A protein surface that mixes charged and nonpolar side chains poses an awkward problem: a binder must cover the oily groups without stripping water from charges it cannot pair. The siderophore-interacting protein of Flaviflexus presented such a site, with lysines, arginines and glutamates lying among hydrophobic residues on strands and loops.

The target sequence was: MSVMSFEIPTRVKVPRELRARDLSVRDAKRLPGGFVRVTLGGDELEGFESTGPSDHCKLFVPAADGEMTGRHYTPLHVGGGEIAFDIVVHGDGPVSAWADSLPVGSPVRVGGPRSSLEFPVGASQLVLIGDASAFPPIRRWLAARPQTLPTTLILHGEGIEYFEDLDGVDVVRTPFDPSGDGIVKALSELELDGGTYVWAAGEAGTLIAARRWLRNESPVAREAVKVDGYWKQGLADRDHHAPIDPNDAE

The starting design, a minibinder of 69 residues, was: MTRREKIKAKILDDARDAKANGEFKSDDLPGDALFNLVDRISGGNDSYYSQLLAAIDDDLFAEFVRIMR

The predicted pose of the binder on its target:
């Protein structure tokens, strides 16, 4: 006879061989919220697998100067010889500019995923936190979740129109704030417990306060919190802030 | 030696240095460890990073696993 208690949610990490794949853009189309969906294909896609909702691939695309430039994105649709990525395009660097050009026919080299971190087992509730850079993996999280799992989204900044249907989840919107204080306030108003799983991603600086609060002030287990800094504003200090690469940190 | 062969040799040489320096943990997954090593070799140069990733084939990956263990 087992004793009923909170189980700390756990995720299974599936190892994968690190591979690079040379693909090309088959289709590109604009989506609501300032996104472009880029659909890639090519013979090298054979054998591609991605089973974790926050899996990341590094996309290398031609920059304006002819050199390759690369950023991490979550694969969304994998099947039929194709893979898709949703890329936020509002003025943010060379991959955003490339996607905004609707680059049908462009070569793309795709690295990874190097591993898959699968959907958590044993969670009593799910909290997903992100700015627009994290909205595509949040879509993947929502598709993978059991319908009975209570879920709260804390959406930071612009682009929420990207999501067409949020029925059945609690949504908290916070204006973009470099301090991240609105995210902490939203977290502090939730009924968190030892069975909660929290995933957060976006601009690294905006997530520092939330990570600290979750570790120091909340009942959520340290192992049940994953914070991925997808990007960092270059206005603060170029040399003192190493990019947090979600695929490297995990 | 071709550029690809030079890159593969660089990856494996740096892997041997990382092993000798105790940089691999016993619970590291090979794909993660190799990704982190290649990212470090790239030094933030995306064109070079792309070339490093393209050099990884089955033989290189198998040898990397042998080195890290």
């Amino acid at each position: 006879m087992s004793v009923m208690s909170f189980e700390i949610p756990t995720r299974v990490k599936v190892p994968r061989e690190l591979r690079a794949r040379d693909l090309s853009v088959r289709d590109a189309k604009r989506l609501p919220g300032g996104f472009v969906r880029v659909t890639l294909g090519g013979d090298e896609l054979e054998g591609f697998e991605s089973t974790g909702p926050s899996d990341h691939c590094k996309l290398f695309v031609p920059a304006a100067d002819g050199e390759m430039t690369g950023r991490h994105y979550t694969p969304l649709h994998v099947g039929g010889g194709e893979i898709a990525f949703d890329i936020v395009v509002h003025g943010d660097g060379p991959v955003s500019a490339w996607a905004d050009s609707l680059p049908v026919g462009s070569p793309v080299r795709v690295g990874g995923p190097r591993s898959s971190l699968e959907f958590p087992v044993g969670a009593s509730q799910l909290v997903l936190i992100g700015d627009a850079s994290a909205f595509p993996p949040i879509r993947r999280w929502l598709a993978a979740r059991p319908q009975t799992l209570p879920t709260t989204l804390i959406l930071h900044g612009e682009g929420i129109e990207y999501f067409e249907d949020l029925d059945g989840v609690d949504v908290v919107r916070t204006p973009f704030d470099p301090s991240g204080d609105g995210i902490v306030k939203a977290l502090s108003e939730l009924e968190l417990d030892g069975g909660t799983y929290v995933w957060a991603a976006g601009e690294a600086g905006t997530l520092i306060a939330a990570r600290r609060w979750l570790r120091n002030e909340s009942p959520v287990a340290r192992e049940a919190v994953k914070v991925d800094g997808y990007w960092k504003q270059g206005l603060a200090d170029r040399d003192h802030h190493a990019p947090i690469d979600p695929n490297d940190a995990e | 030696m071709t550029r690809r062969e030079k890159i593969k040799a660089k990856i494996l040489d740096d892997a041997r240095d990382a092993k000798a320096n105790g940089e691999f943990k016993s619970d590291d997954l090979p794909g993660d460890a190799l990704f982190n090593l290649v990212d470090r070799i790239s030094g933030g140069n995306d064109s070079y990073y792309s070339q490093l990733l393209a050099a990884i084939d089955d033989d290189l990956f198998a040898e990397f696993v042998r080195i890290m263990r």

All structures here were predicted, and every judgment of binding was computed from them rather than measured. Each mutant carried one swap and was compared with the reference, the best design up to that point. The starting design served as the first reference, although it could not be placed reliably on the target.

The first mutant carried L to H at position 29, in a binder loop where the leucine had no assignable contacts. The predicted interaction with the target suffered, and the swap was dropped. Histidine is more polar than leucine, but the mutant's placement was also uncertain, so no particular contact could be blamed.

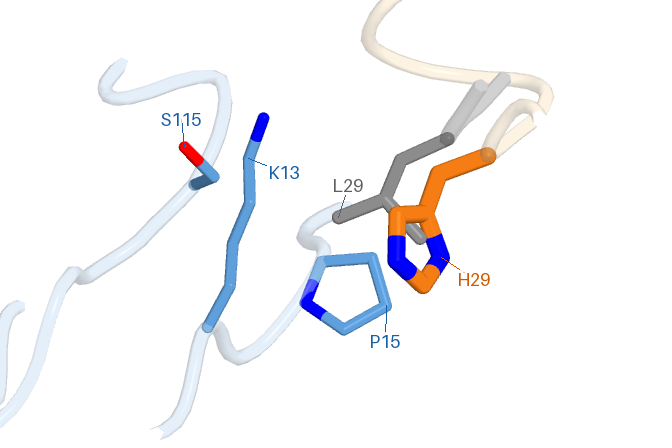
L to H at position 29 is shown with target K13, P15 and S115, with the old side chain gray, the new one orange and target residues blue. Throughout, dashed lines are the polar contacts of just the one model drawn; the description keeps to bonds found in a majority of the models.

The second mutant had S to A at position 50, in helix 3, where the serine's partners were likewise unknown. With this swap, engagement with the target was expected to be impaired. A hydroxyl group had been removed, but without a settled complex its role could not be established.

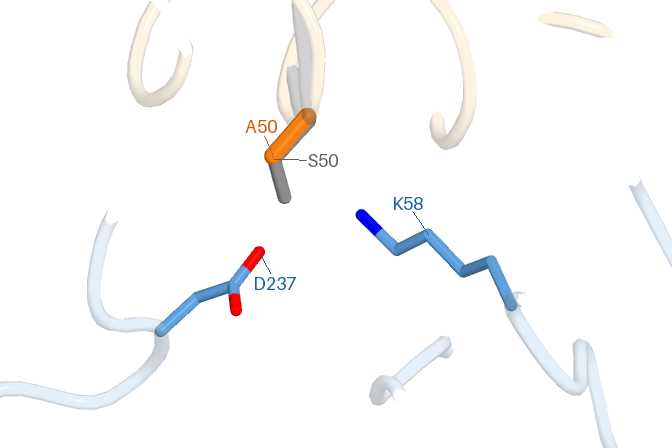
S to A at position 50 is shown with target K58 and D237, with the old binder laid onto the new pose.

In the same helix, D to Q at position 46 replaced an acid of undetermined contacts with a longer, neutral amide. The swap seemed to diminish predicted affinity. Losing negative charge might be costly at a site rich in basic residues, though no dependable structure supported that inference.

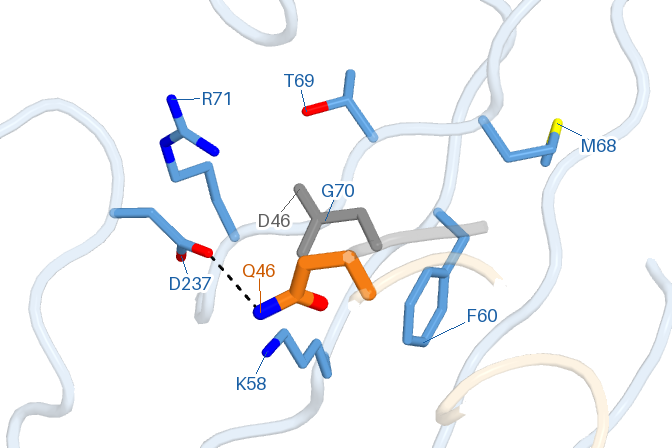
D to Q at position 46 is shown among target residues including K58, F60, T69 and G70.

Modelled next was S to D at position 47, another helix 3 residue with no defined partner, and it appeared to impair binding. The binder's position remained unresolved and the cause unclear, but extra negative charge was evidently not useful everywhere.

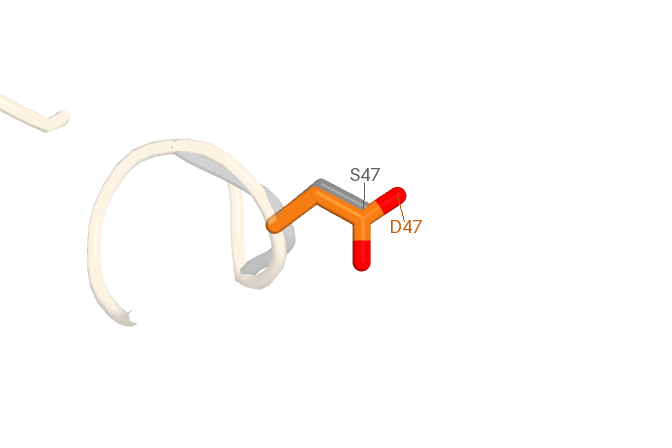
S to D at position 47 is shown with the old binder laid onto the new pose and no target residue near enough to draw.

The swap L to V at position 53 shortened a hydrophobic side chain in helix 3 whose contacts could not be assigned. Computed affinity turned out lower, and the starting design remained the reference. Valine has less reach than leucine and suits helices less well; with the complex still ill defined, either could have mattered.

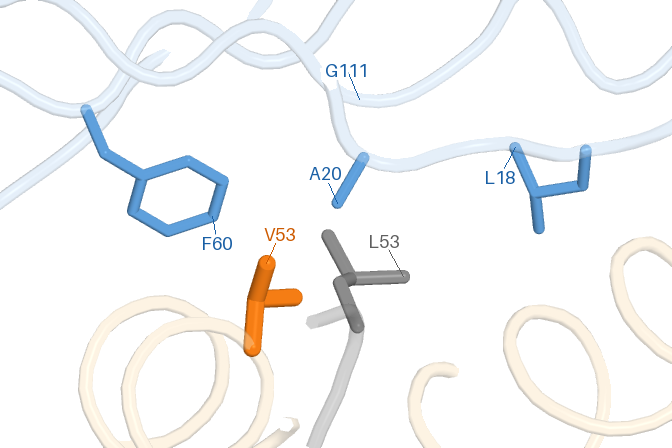
L to V at position 53 is shown with target L18, A20, F60 and G111.

Another helix 3 mutant, Q to E at position 51, exchanged an amide with no known partner for an acid of similar size. The predicted interaction benefited greatly, and this mutant became the reference. The binder now took up a well-defined position, in which its E51 only grazed target R109. Attraction to that arginine and the basic surface around it may have helped, but so slight a contact did not fully explain so large a gain.

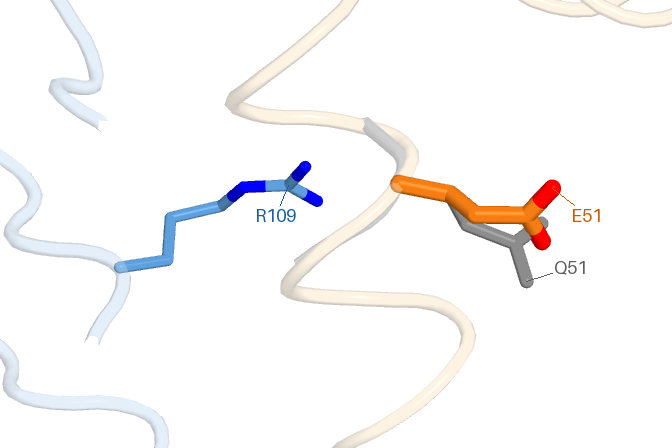
Q to E at position 51 is shown with target R109.

With binder E51 carried forward, K to R at position 8 altered a helix 1 residue that had no lasting contact with the target. On taking this swap, the binder was predicted to engage less well. Its R8 also found no consistent partner, although binder D46 gained a salt bridge to target K58. The contacts did not account for the decline, and lysine was retained.

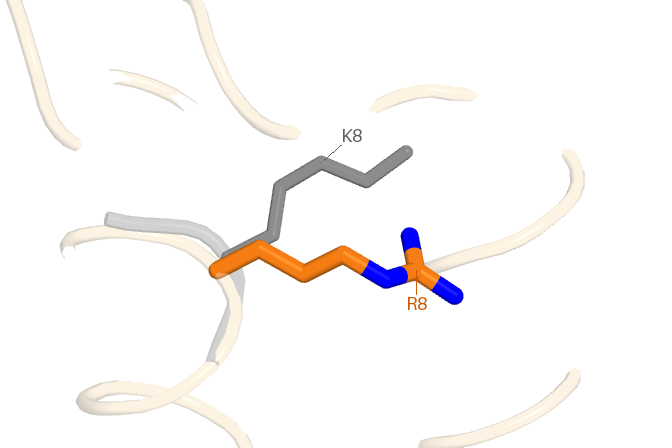
K to R at position 8 is shown, with no target residue near enough to draw.

In helix 2, F to L at position 35 replaced a ring that rested against target L18, K58, H72 and R114. The swap seemed to diminish predicted affinity sharply, and the mutant could no longer be placed with confidence. A broad aromatic face can cover both a leucine and the hydrocarbon stems of lysine and arginine. The smaller side chain probably could not span that patch, despite being hydrophobic itself.

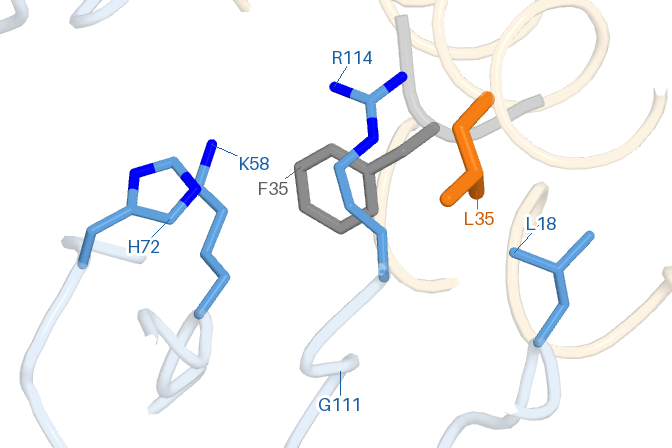
F to L at position 35 is shown with target L18, K58, H72, G111 and R114.

The swap S to D at position 47 was then modelled in the current reference, where the serine hydrogen-bonded to target E67 and the backbone of target M68. It appeared to impair binding severely, leaving no reliable arrangement of the complex. A charged aspartate side chain cannot donate a hydrogen bond and would be repelled by the target's glutamate. That explanation was also compatible with the earlier result for this swap.

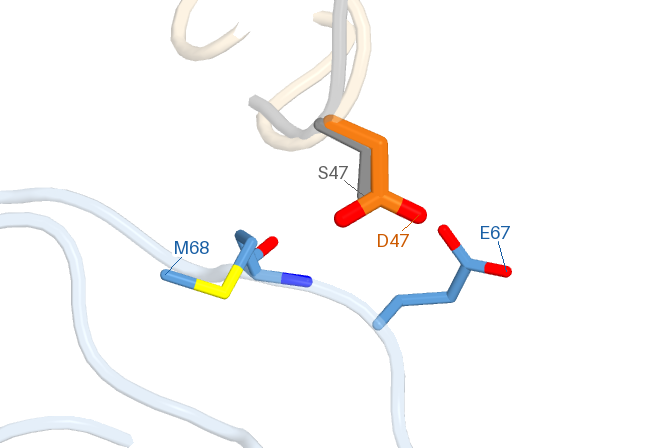
S to D at position 47 is shown with target E67 and M68, with the mutant laid onto the reference pose.

In helix 4, F to W at position 61 enlarged a ring that lay against target E17 and L18. Computed affinity turned out much higher, and the mutant became the reference, carrying both E51 and W61. The tryptophan touched the same target residues as the phenylalanine had. Its larger ring presumably covered them more completely, a way of improving packing that requires no new partner.

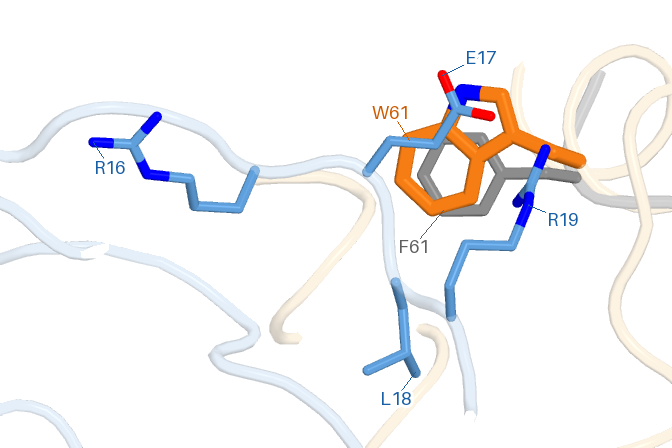
F to W at position 61 is shown with target R16, E17, L18 and R19.

The next mutant carried D to F at position 39, where the helix 2 aspartate made no persistent contact with the target. The modelled interaction suffered badly, and the binder lost its defined placement. No lost contact of the aspartate explained this. The bulky ring may have crowded the target, or the missing charge may have weakened longer-range attraction.

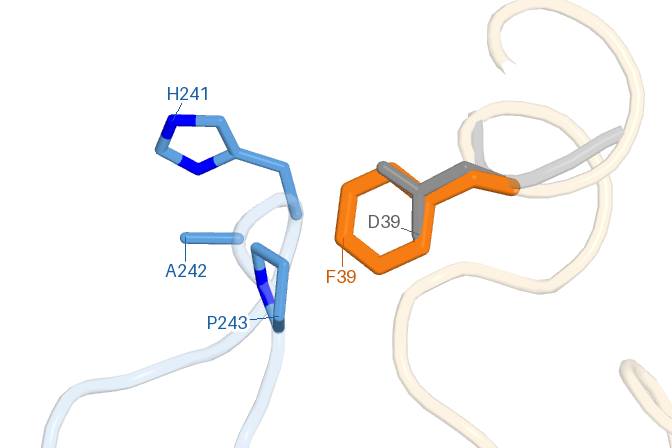
D to F at position 39 is shown with target H241, A242 and P243, with the mutant laid onto the reference pose.

Also in helix 2, G to S at position 31 added a side chain where glycine had lightly brushed target R16, L18 and R114. With serine there, engagement was expected to be impaired, so the reference stood. The serine hydrogen-bonded to the backbones of target R16 and R114 and pressed against the latter residue. However, binder D32 lost its packing on target R114 and its hydrogen bond to target S115. Making room for the serine apparently cost its neighbor more than the new bonds repaid.

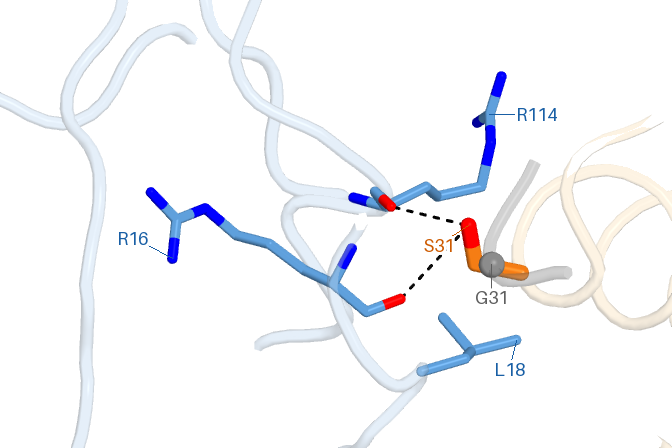
G to S at position 31 is shown with target R16, L18 and R114.

The swap G to D at position 31 replaced the same lightly touching glycine with an acid. It seemed to diminish predicted affinity greatly, and no trustworthy complex emerged. Although the nearby target arginines offered complementary charge, the serine and aspartate results together suggested that space was limiting, with the larger side chain tolerated less.

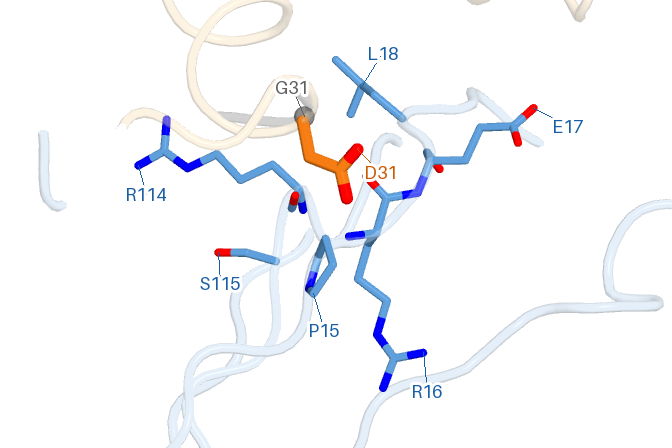
G to D at position 31 is shown with target residues including R16, E17, L18 and R114, with the mutant laid onto the reference pose.

Modelled next was S to N at position 50, whose serine now sat against target F60 and hydrogen-bonded to target R109 through both side chain and backbone. The swap appeared to impair binding severely. Asparagine contacted target F60, M68 and R109 and kept a side-chain hydrogen bond to the arginine, but the backbone bond disappeared. Binder S47 also lost its bond to the backbone of target M68, and binder A54 its contact with target R109. Binder D46 gained a hydrogen bond to target T69, while binder D39 came close to the like charge of target D239. The larger residue probably shifted a closely fitted helix. Since alanine had also fared worse in the starting design, serine seemed to offer a useful combination of small size and hydrogen bonding.

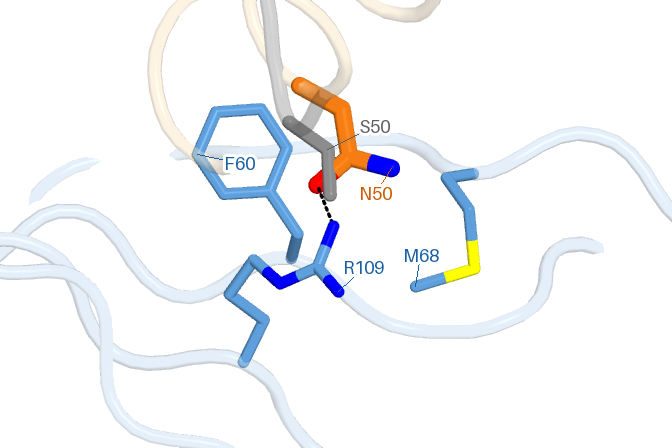
S to N at position 50 is shown with target F60, M68 and R109.

In helix 2, L to V at position 34 shortened a side chain that leaned on target L18. Predicted affinity turned out lower, and leucine was kept. Valine still reached target L18, but binder D32 lost its hydrogen bond to target S115. Branching close to the backbone may have nudged this part of the helix out of position.

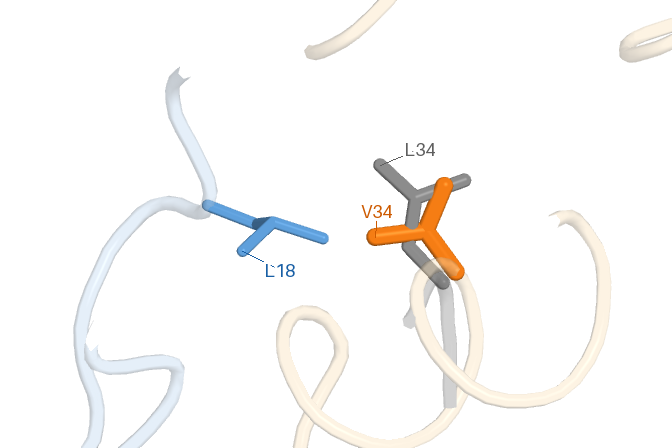
L to V at position 34 is shown with target L18.

In helix 3, Y to L at position 49 replaced a ring that contacted target K58 and F60. The predicted interaction benefited, and the swap was carried forward. Leucine kept those contacts, and binder D46 gained a salt bridge to target K58. The smaller side chain may have let the charges approach while preserving hydrophobic cover. The same bridge had appeared in the poorer mutant at position 8, however, so it did not guarantee improvement by itself.

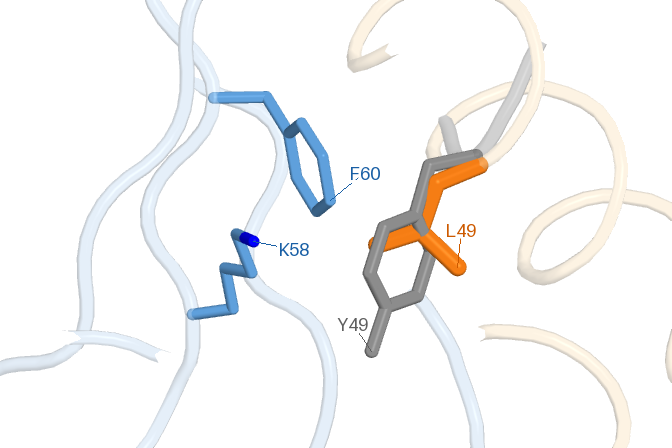
Y to L at position 49 is shown with target K58 and F60.

The best design overall thus combined Q to E at position 51, F to W at position 61 and Y to L at position 49. It was predicted to bind far better than the starting design, with a confidently modelled interface.

Its sequence was: MTRREKIKAKILDDARDAKANGEFKSDDLPGDALFNLVDRISGGNDSYLSELLAAIDDDLWAEFVRIMR

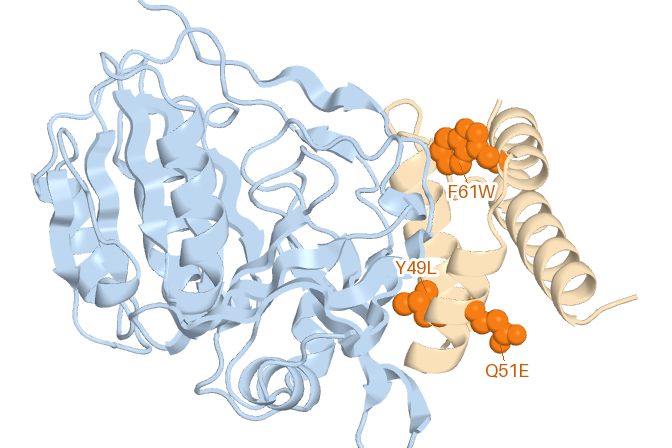
The whole final complex is shown with the target pale blue, the binder pale orange and the side chains that differ from the start as orange spheres.

The predictions favored a binder with a hydrophobic center laid over target L18 and F60. Binder L34, F35, I56 and W61 gathered around the leucine, binder L49 covered the phenylalanine, and binder L53 reached both. Shape mattered at each position tested: phenylalanine was preferred to leucine at 35, tryptophan to phenylalanine at 61, leucine to tyrosine at 49, and leucine to valine at 34 and 53. At the edge, binder L29 covered target K13 and P15.

Around that center, the favored design matched polar groups closely. Binder D32, D46 and D58 paired with target K13, K58 and R19, respectively, and binder N36 hydrogen-bonded to target R114, although of these positions only 46 was varied. The predictions favored glutamate at binder position 51, near target R109, and small, hydrogen-bonding serines at 47 and 50. They argued against adding a side chain to binder G31, replacing binder D39 with a bulky ring, or placing an acid at position 47 beside target E67.